A nanobody against a bacterial methyltransferase: reading an interface edit by edit

Consider the chemical problem first. The surface to be bound is mostly loops, rich in proline and glycine, with several aromatic side chains exposed among them. Such a surface offers greasy patches for a binder to cover, but few regular features to grip. Charged residues of both signs sit close by, so a side chain that suits one spot may be repelled a short distance away. A binder here needs shape, grease and well-placed charge together.

The target is 2-heptyl-1-hydroxyquinolin-4(1H)-one methyltransferase from Mycobacteriales, and the sequence shown may be one domain of it. The binder is a nanobody of 124 residues. Structures and changes in binding alike are computed here, and none has been measured.

Target sequence: MTENLQDMFESSYRGEAPEQLAARPPWSIGQPQPEILKLIEQGKVHGDVLDAGCGEAATALYLAERGHTAVGLDAAPTAIQLAKGYAAERGLTNVTFDVADISNFTGYDGRFGTIIDSTLFHSMPVELREGYQQSIVRAAAPGANYIVLVFDKAAFPPDIDGPHPVSEPELREIVSKYWTVDDISPARLYANGDGFQDGGAQRFAEFREESNGWVSMAGWLLQAHRD

Starting binder sequence: QVQLVESVGGLVQPGDSLRLSCAASGPKFDSYNLAWFRQVPGKEREFVSHIAWIGYASYADSVEGRFTISRDSAKRTVYLQMNTLAPEDTAAYYCAARRGFFDWSLAASSFDSWGQGTLVTVSS

Modelled complex:
Amino acid sequence: MTENLQDMFESSYRGEAPEQLAARPPWSIGQPQPEILKLIEQGKVHGDVLDAGCGEAATALYLAERGHTAVGLDAAPTAIQLAKGYAAERGLTNVTFDVADISNFTGYDGRFGTIIDSTLFHSMPVELREGYQQSIVRAAAPGANYIVLVFDKAAFPPDIDGPHPVSEPELREIVSKYWTVDDISPARLYANGDGFQDGGAQRFAEFREESNGWVSMAGWLLQAHRD
Amino acid sequence: QVQLVESVGGLVQPGDSLRLSCAASGPKFDSYNLAWFRQVPGKEREFVSHIAWIGYASYADSVEGRFTISRDSAKRTVYLQMNTLAPEDTAAYYCAARRGFFDWSLAASSFDSWGQGTLVTVSS
Repeated sequence: MTENLQDMFESSYRGEAPEQLAARPPWSIGQPQPEILKLIEQGKVHGDVLDAGCGEAATALYLAERGHTAVGLDAAPTAIQLAKGYAAERGLTNVTFDVADISNFTGYDGRFGTIIDSTLFHSMPVELREGYQQSIVRAAAPGANYIVLVFDKAAFPPDIDGPHPVSEPELREIVSKYWTVDDISPARLYANGDGFQDGGAQRFAEFREESNGWVSMAGWLLQAHRD
Repeated sequence: QVQLVESVGGLVQPGDSLRLSCAASGPKFDSYNLAWFRQVPGKEREFVSHIAWIGYASYADSVEGRFTISRDSAKRTVYLQMNTLAPEDTAAYYCAARRGFFDWSLAASSFDSWGQGTLVTVSS
């Protein structure tokens, strides 16, 4: 099951045969999630930055353009190849990308002052959460910040066959094993809205149409640190 | 497991409209990603349209702006509204389904449930 999800993401990027074409998901908005941008503007990003599960790396690239040193890690080789291409196009030398299993990686012990999880948390199998926390806390420098943007379980119908969203208590319990939780606040996750139809808006307990043509759903924004 | 049955297709003139429907039976209709494919004899099945279980729709370039996919959860049915039909739209049309939030592949091999197909003929 876990390996199949990874293979599905990689297949979506390759386009190896006409029948294997893939649509870009609506959450590929071409920029960091607005809730993450707010924290960056508030000065919550310190030291070297890990973009955990970076995908096409909108967050890592944004930070590199603003002078931060960033590393993007993702399990999908094609996503990493795209991210490297974007960095080269923009002339960025302060960002690097590696293919890695975010739930079990080494090579970065004590490296990062900030670790950003923008929508990765709900994308992994729940049994990998412990290894993920262990791996990123090992990669964290003393005093590191940990930032998570994740779907709220209450926004989804029960028994979905999809992402693994969380309640506030669930998120707090998982993260507090390794981090000091500073805040968990209601937040929004944004996506392109131009492909959603009226029926889509009625499928979720919480779904919002935004004035700029995007859509959004309820989530949690967690901030934590280690000593 | 979902079972899928397409409506009867038809013979139409260029410029006409036709709506296909695909009735689903089985549990968890609302959890399926649903799609339409088409096939001209001697060619591979080609993607036409997809609607993800979250309600996001995608279209092949050749049909965008002319075709609309939609779903009705109460009737457990997916529709393909085909407008401004042209002879190149002549094909057997198939309804397809799969589960999984993160599967955005448009390849036919990624779909595990299929209807029997229905013929649409647009006069040349």

Residues are numbered sequentially along each chain, so binder numbers do not follow an antibody scheme. "The parent" means the best design so far, and each mutant is compared with it.

In the starting model, the binder's CDR3 covers the target's Trp27 and Pro163 with Phe101 and Phe102, while Trp104 lies against Pro25, Pro26 and Trp27. Arg99 forms a salt bridge with the target's Asp161. In CDR2, Trp53, Ile54 and Tyr56 cover a patch that includes Phe156, Phe196 and Phe204. Asp30, in CDR1, pairs with the target's Arg203.

The first mutant combines A57N in CDR2 with R99Y and F101M in CDR3. It shows poorer predicted binding, and the parent is kept. In the parent, Ala57 shares a backbone-to-backbone hydrogen bond with the target's Gly195, Arg99 bridges to Asp161, and Phe101 covers Trp27, Gly162 and Pro163. The mutant's own pose is too uncertain to say what replaces these contacts. Tyrosine carries no positive charge to offer Asp161, which may contribute, but three edits came together and none can be blamed alone.

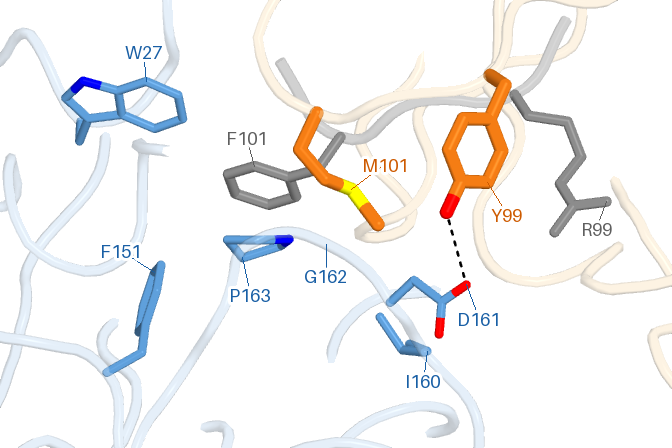
Close-up of F101M and R99Y near the target's Trp27, Asp161 and Pro163, with the old side chains gray, the new ones orange and the target's residues blue. Only one of the repeated predictions is pictured each time, with dashes for its possible hydrogen bonds; the text follows the consensus of the predictions, so the two can differ.

Next come two CDR3 edits, R99N and W104Y. Predicted outcome: loss of affinity, so the parent stays. Arg99 again starts from its salt bridge with Asp161. Trp104 packs against Pro25, Pro26 and Trp27, and its backbone pairs with that of Ala23. The model does not place the mutant reliably, so its new contacts remain unknown. Asparagine is neutral and tyrosine is smaller than tryptophan; either change could weaken the interface, and the pair cannot be separated.

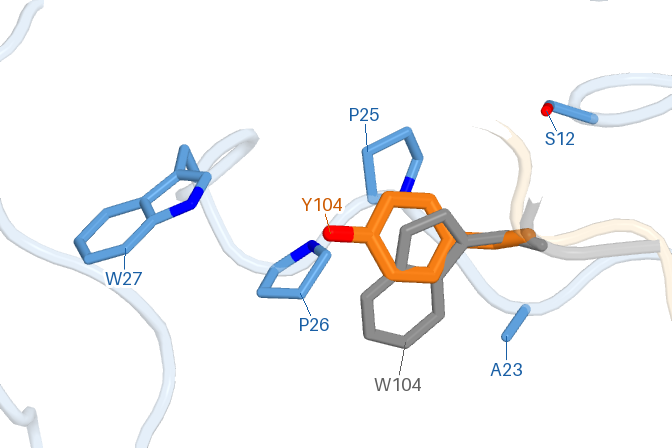
Close-up of W104Y beside the target's Ala23, Pro25, Pro26 and Trp27.

The following mutant carries one edit, Y59P, at the end of CDR2. Its predicted affinity exceeds that of the parent, and the edit is carried forward. Tyr59 only grazes the target's Gln197, and Pro59 makes no lasting contact at all. The contacts therefore do not explain the gain. Proline does restrict the backbone, so an effect on the loop itself is possible, but nothing here demonstrates it.

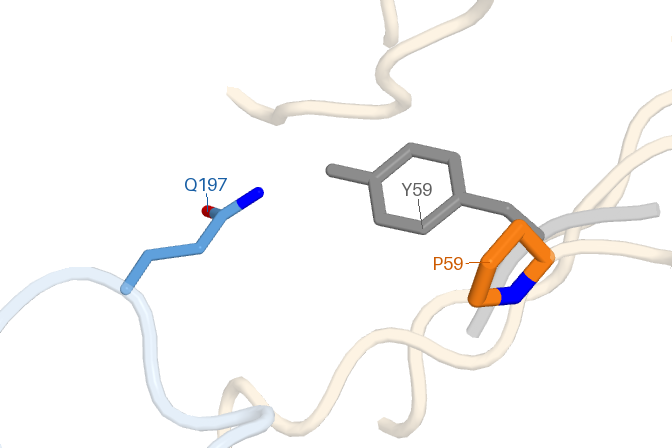
Close-up of Y59P near the target's Gln197.

Two more CDR2 edits follow, I54F and S58T. With both applied, binding to the target is presumably much enhanced, and the mutant becomes the parent. Ile54 touches Phe196 and Phe204; Phe54 keeps both and adds Pro26. Ser58 makes slight contact with Ala23, whereas Thr58 packs against it properly. A backbone hydrogen bond between Phe101 and Asp161 disappears. The likely reason for the gain is extra nonpolar surface against a greasy patch, though the share owed to each edit is unknown.

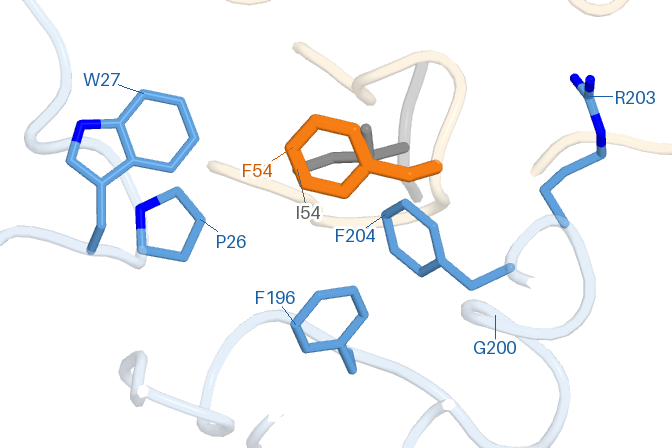
Close-up of I54F among the target's Pro26, Phe196 and Phe204.

Now W53I in CDR2 is joined by F101E in CDR3. Mutant: W53I, F101E; predicted classification: strongly affinity-reducing. The parent is unchanged. Trp53 had covered Ile160, Arg203 and Phe204, while Ile53 reaches Pro163 and makes a backbone hydrogen bond to Arg203. Phe101 had lain on Trp27, Phe151, Gly162 and Pro163; Glu101 makes only faint contact with Ser123, Asp161 and Gly162. Phe54 picks up Trp27, Phe156 and Pro163, but Tyr56 loses a hydrogen bond to Asp194, and Arg99 no longer packs against Asp161. In this pose, the new contacts seem not to repay the loss of two large aromatic side chains.

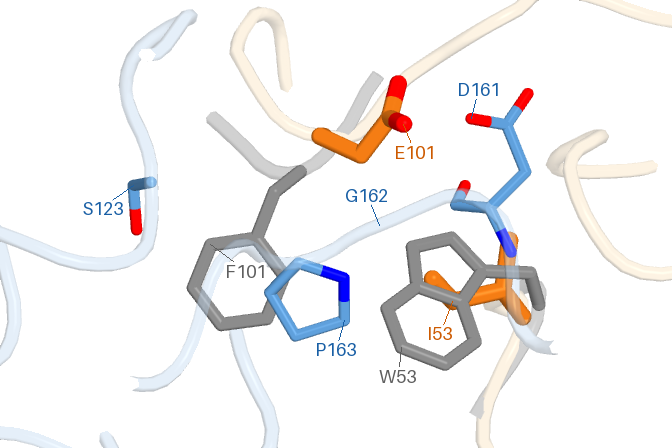
Close-up of W53I and F101E near the target's Ser123, Asp161, Gly162 and Pro163, with the old binder laid onto the new pose.

The next mutant has the same two edits plus N33D in CDR1. The N33D, W53I, F101E variant shows better predicted binding than the parent, and all three edits are carried forward. Ile53 again meets Pro163, and Glu101 now packs on Gly162. The whole pose shifts. Lys28 gains a salt bridge with the target's Asp161, and the side chain of Ser31 hydrogen-bonds to that residue's backbone. There are costs: Asp30 comes near the like-charged Asp159, and contacts from Tyr56, Arg99 and Phe102 are lost. Set beside the previous mutant, this one isolates N33D as the edit that reverses the result in this context. Yet neither Asn33 nor Asp33 steadily touches the target, so its influence is presumably indirect, perhaps through the shifted pose.

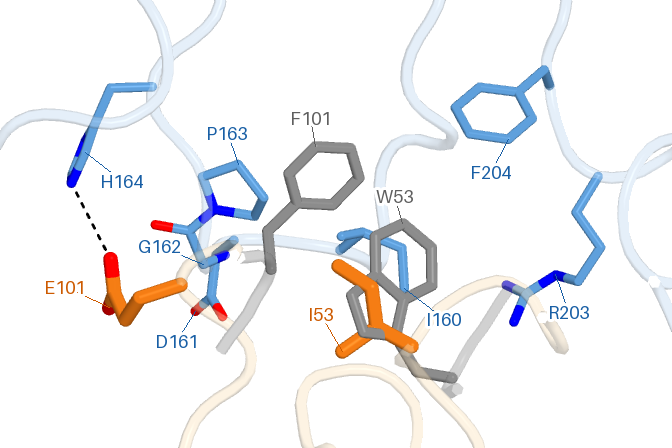
Close-up of F101E and W53I near the target's Ile160, Gly162, Pro163 and Phe204.

Two CDR2 edits are tried next, F54L and Y56Q. Predicted outcome: a large loss of affinity, and the parent is retained. Phe54 packs on Phe204, and Tyr56 spans Pro26, Gly195 and Phe196. No dependable pose shows what Leu54 and Gln56 do instead. Both edits remove an aromatic ring from a nonpolar patch, which may explain the loss jointly.

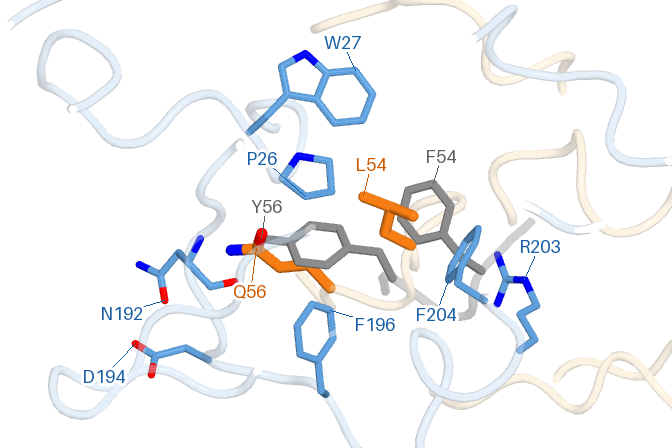
Close-up of F54L and Y56Q near the target's Pro26, Phe196 and Phe204.

D30R, T58Y and F102Y change one residue in each CDR. The affinity they confer is predicted to trail far behind that of the parent, which stays. Asp30 bridges to Arg203, Thr58 packs on Ala23, and Phe102 sits among Trp27, His122, Phe151, Phe156 and Pro163. The mutant's placement is unreliable. Arg30 would set positive charge against the positive Arg203, a plausible penalty, but the three edits are not separated.

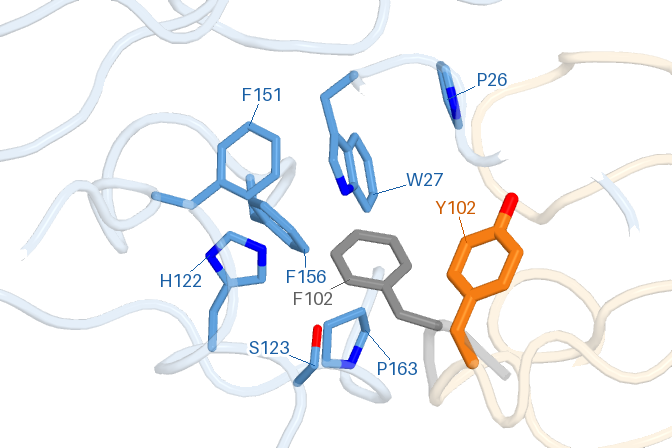
Close-up of F102Y among the target's Trp27, His122, Phe151, Phe156 and Pro163, with the variant laid onto the earlier design's pose.

R99Y now appears by itself. With this edit applied, binding to the target is presumably much reduced, and the parent keeps its arginine. Arg99 forms a salt bridge with Asp161; Tyr99 still reaches that residue, but through a hydrogen bond. Glu101 loses Gly162, and Phe102 loses Phe151 and Phe156. The probable reason is that a neutral side chain cannot replace the charge pairing with an aspartate.

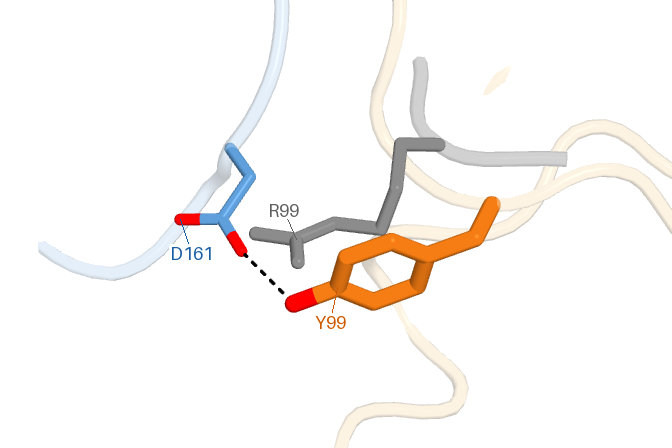
Close-up of R99Y at the target's Asp161.

G55T in CDR2 is paired with L106F in CDR3. Mutant: G55T, L106F; predicted classification: strongly affinity-reducing. Neither edit is kept. Gly55 shares a backbone-to-backbone hydrogen bond with Gln197. Leu106 does the same with Leu21 and packs on Leu21, Ala22 and Ala23. The new contacts cannot be read with confidence. Both edits add bulk where the parent already fits closely, so crowding is a reasonable suspicion, though not one that can be assigned to either residue.

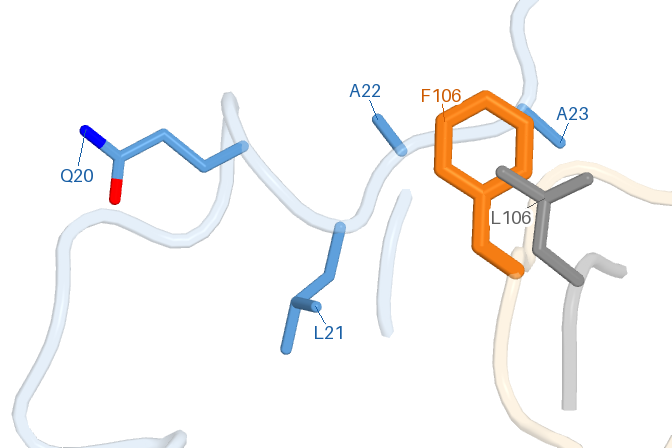
Close-up of L106F near the target's Leu21, Ala22 and Ala23.

S105N is a single, mild CDR3 edit. It shows essentially unchanged predicted binding, and the parent is left as it was. Ser105 brushes Leu21 and Ala22, while Asn105 brushes only Leu21. One small polar residue replaces another at a spot that carries little of the interface, which fits the result.

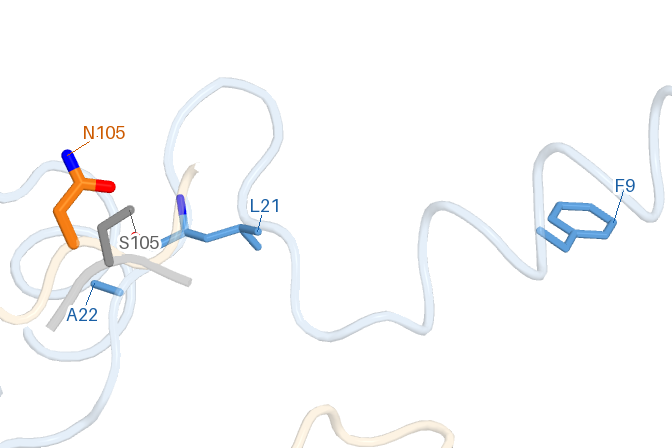
Close-up of S105N near the target's Phe9, Leu21 and Ala22.

S31P, F54Q and W104Y alter all three CDRs together. Predicted outcome: a large loss of affinity, with the parent retained. Ser31 hydrogen-bonds through its side chain to Asp161 and to the backbones of Asp159 and Asp161. Phe54 packs on Phe204, and Trp104 covers Ala23, Pro25, Pro26 and Trp27. The mutant has no trustworthy pose. Proline lacks the hydroxyl that serine uses here, and glutamine is polar where phenylalanine is greasy; how much each edit costs remains open.

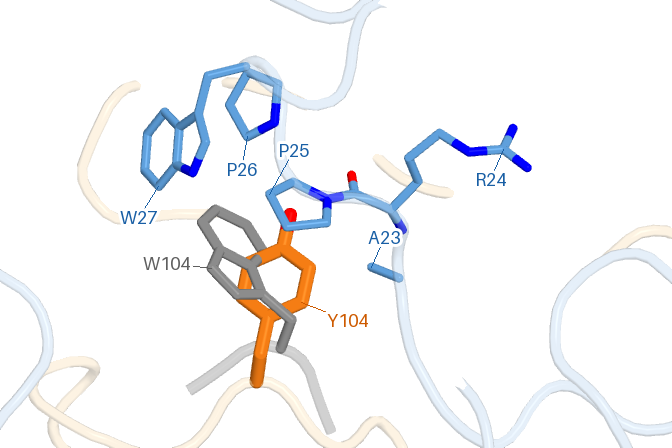
Close-up of W104Y near the target's Ala23, Pro25, Pro26 and Trp27, with the variant laid onto the earlier design's pose.

T58W and W104A come next, one enlarging a side chain and the other cutting one back. The predicted affinity trails far behind that of the parent, which stands. Thr58 packs on Ala23, and Trp104 holds the proline and tryptophan patch described above. Where the new residues settle is unclear. Alanine is far too small to cover what tryptophan covers, a likely contributor, but the effect of T58W is not separated from it.

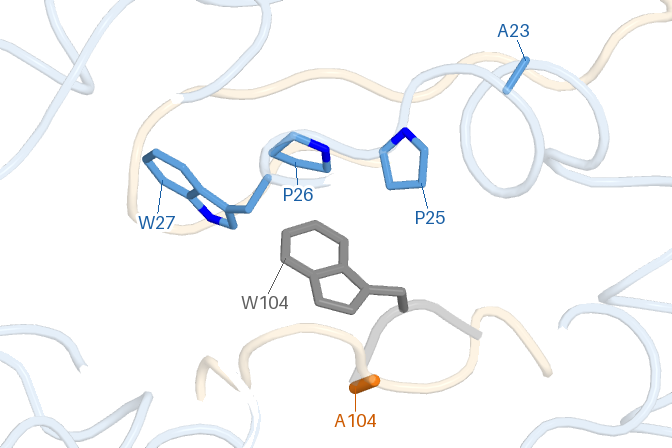
Close-up of W104A near the target's Ala23, Pro25, Pro26 and Trp27.

Y56K tests a single CDR2 position. With it applied, binding to the target is presumably much reduced, and tyrosine is kept. Tyr56 packs on Pro26, Gly195 and Phe196; Lys56 retains Pro26 and Phe196 but loses Gly195. The pose shifts: Phe47, His50 and Phe102 gain contacts with Leu21, Ala23 and Pro25 respectively, while Ser31 loses its hydrogen bond to Asp161, Thr58 loses Ala23, and Phe102 loses Trp27. A charged, flexible chain is probably a poor substitute for an aromatic ring on this nonpolar patch.

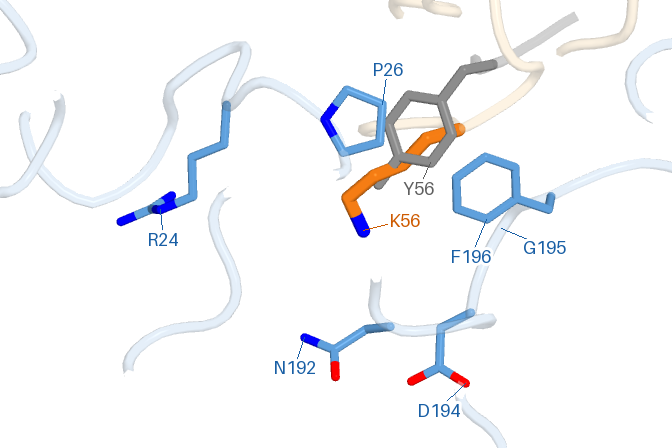
Close-up of Y56K near the target's Pro26, Asp194, Gly195 and Phe196.

The best design overall is therefore the mutant that added N33D, W53I and F101E to the earlier Y59P, I54F and S58T. Its binding is predicted to be far better than that of the starting design.

Final binder sequence: QVQLVESVGGLVQPGDSLRLSCAASGPKFDSYDLAWFRQVPGKEREFVSHIAIFGYATPADSVEGRFTISRDSAKRTVYLQMNTLAPEDTAAYYCAARRGEFDWSLAASSFDSWGQGTLVTVSS

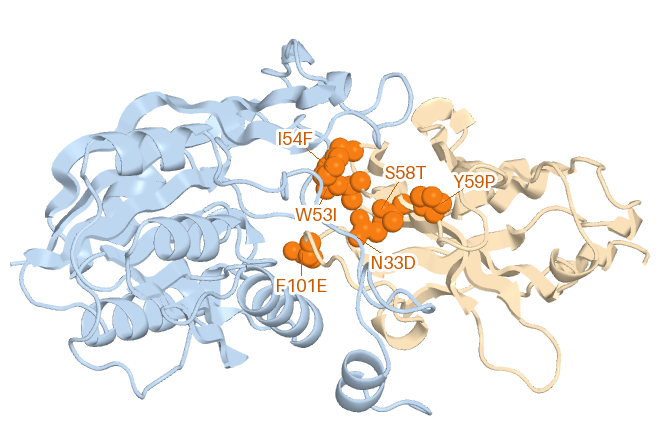
The whole final complex, with the target pale blue, the binder pale orange and the side chains that differ from the start shown as orange spheres.

What does this target want from a binder? The predictions favor a positive charge at position 99 facing the target's Asp161, since R99Y alone is costly. They favor an aromatic ring at 56 over Pro26 and Phe196, since Y56K alone is costly too. Phenylalanine at 54 and threonine at 58 arrived together with a large gain, and every later mutant that replaced either one lost, though always alongside other edits. Tryptophan at 104 looks valuable on the same evidence: each replacement lost, but never by itself. Keeping Asp30 opposite Arg203, the side-chain hydroxyl of Ser31, and the close fit of Gly55 and Leu106 is prudent, though untested singly. Position 105 appears tolerant. Isoleucine at 53 and glutamate at 101 are favored only with aspartate at 33, a reminder that a residue with no steady target contact can still decide whether its neighbors' edits succeed in the model. What the predictions advise against is losing the charge at 99 or the ring at 56, and, more tentatively, trimming the aromatic side chains that cover the proline-rich loops.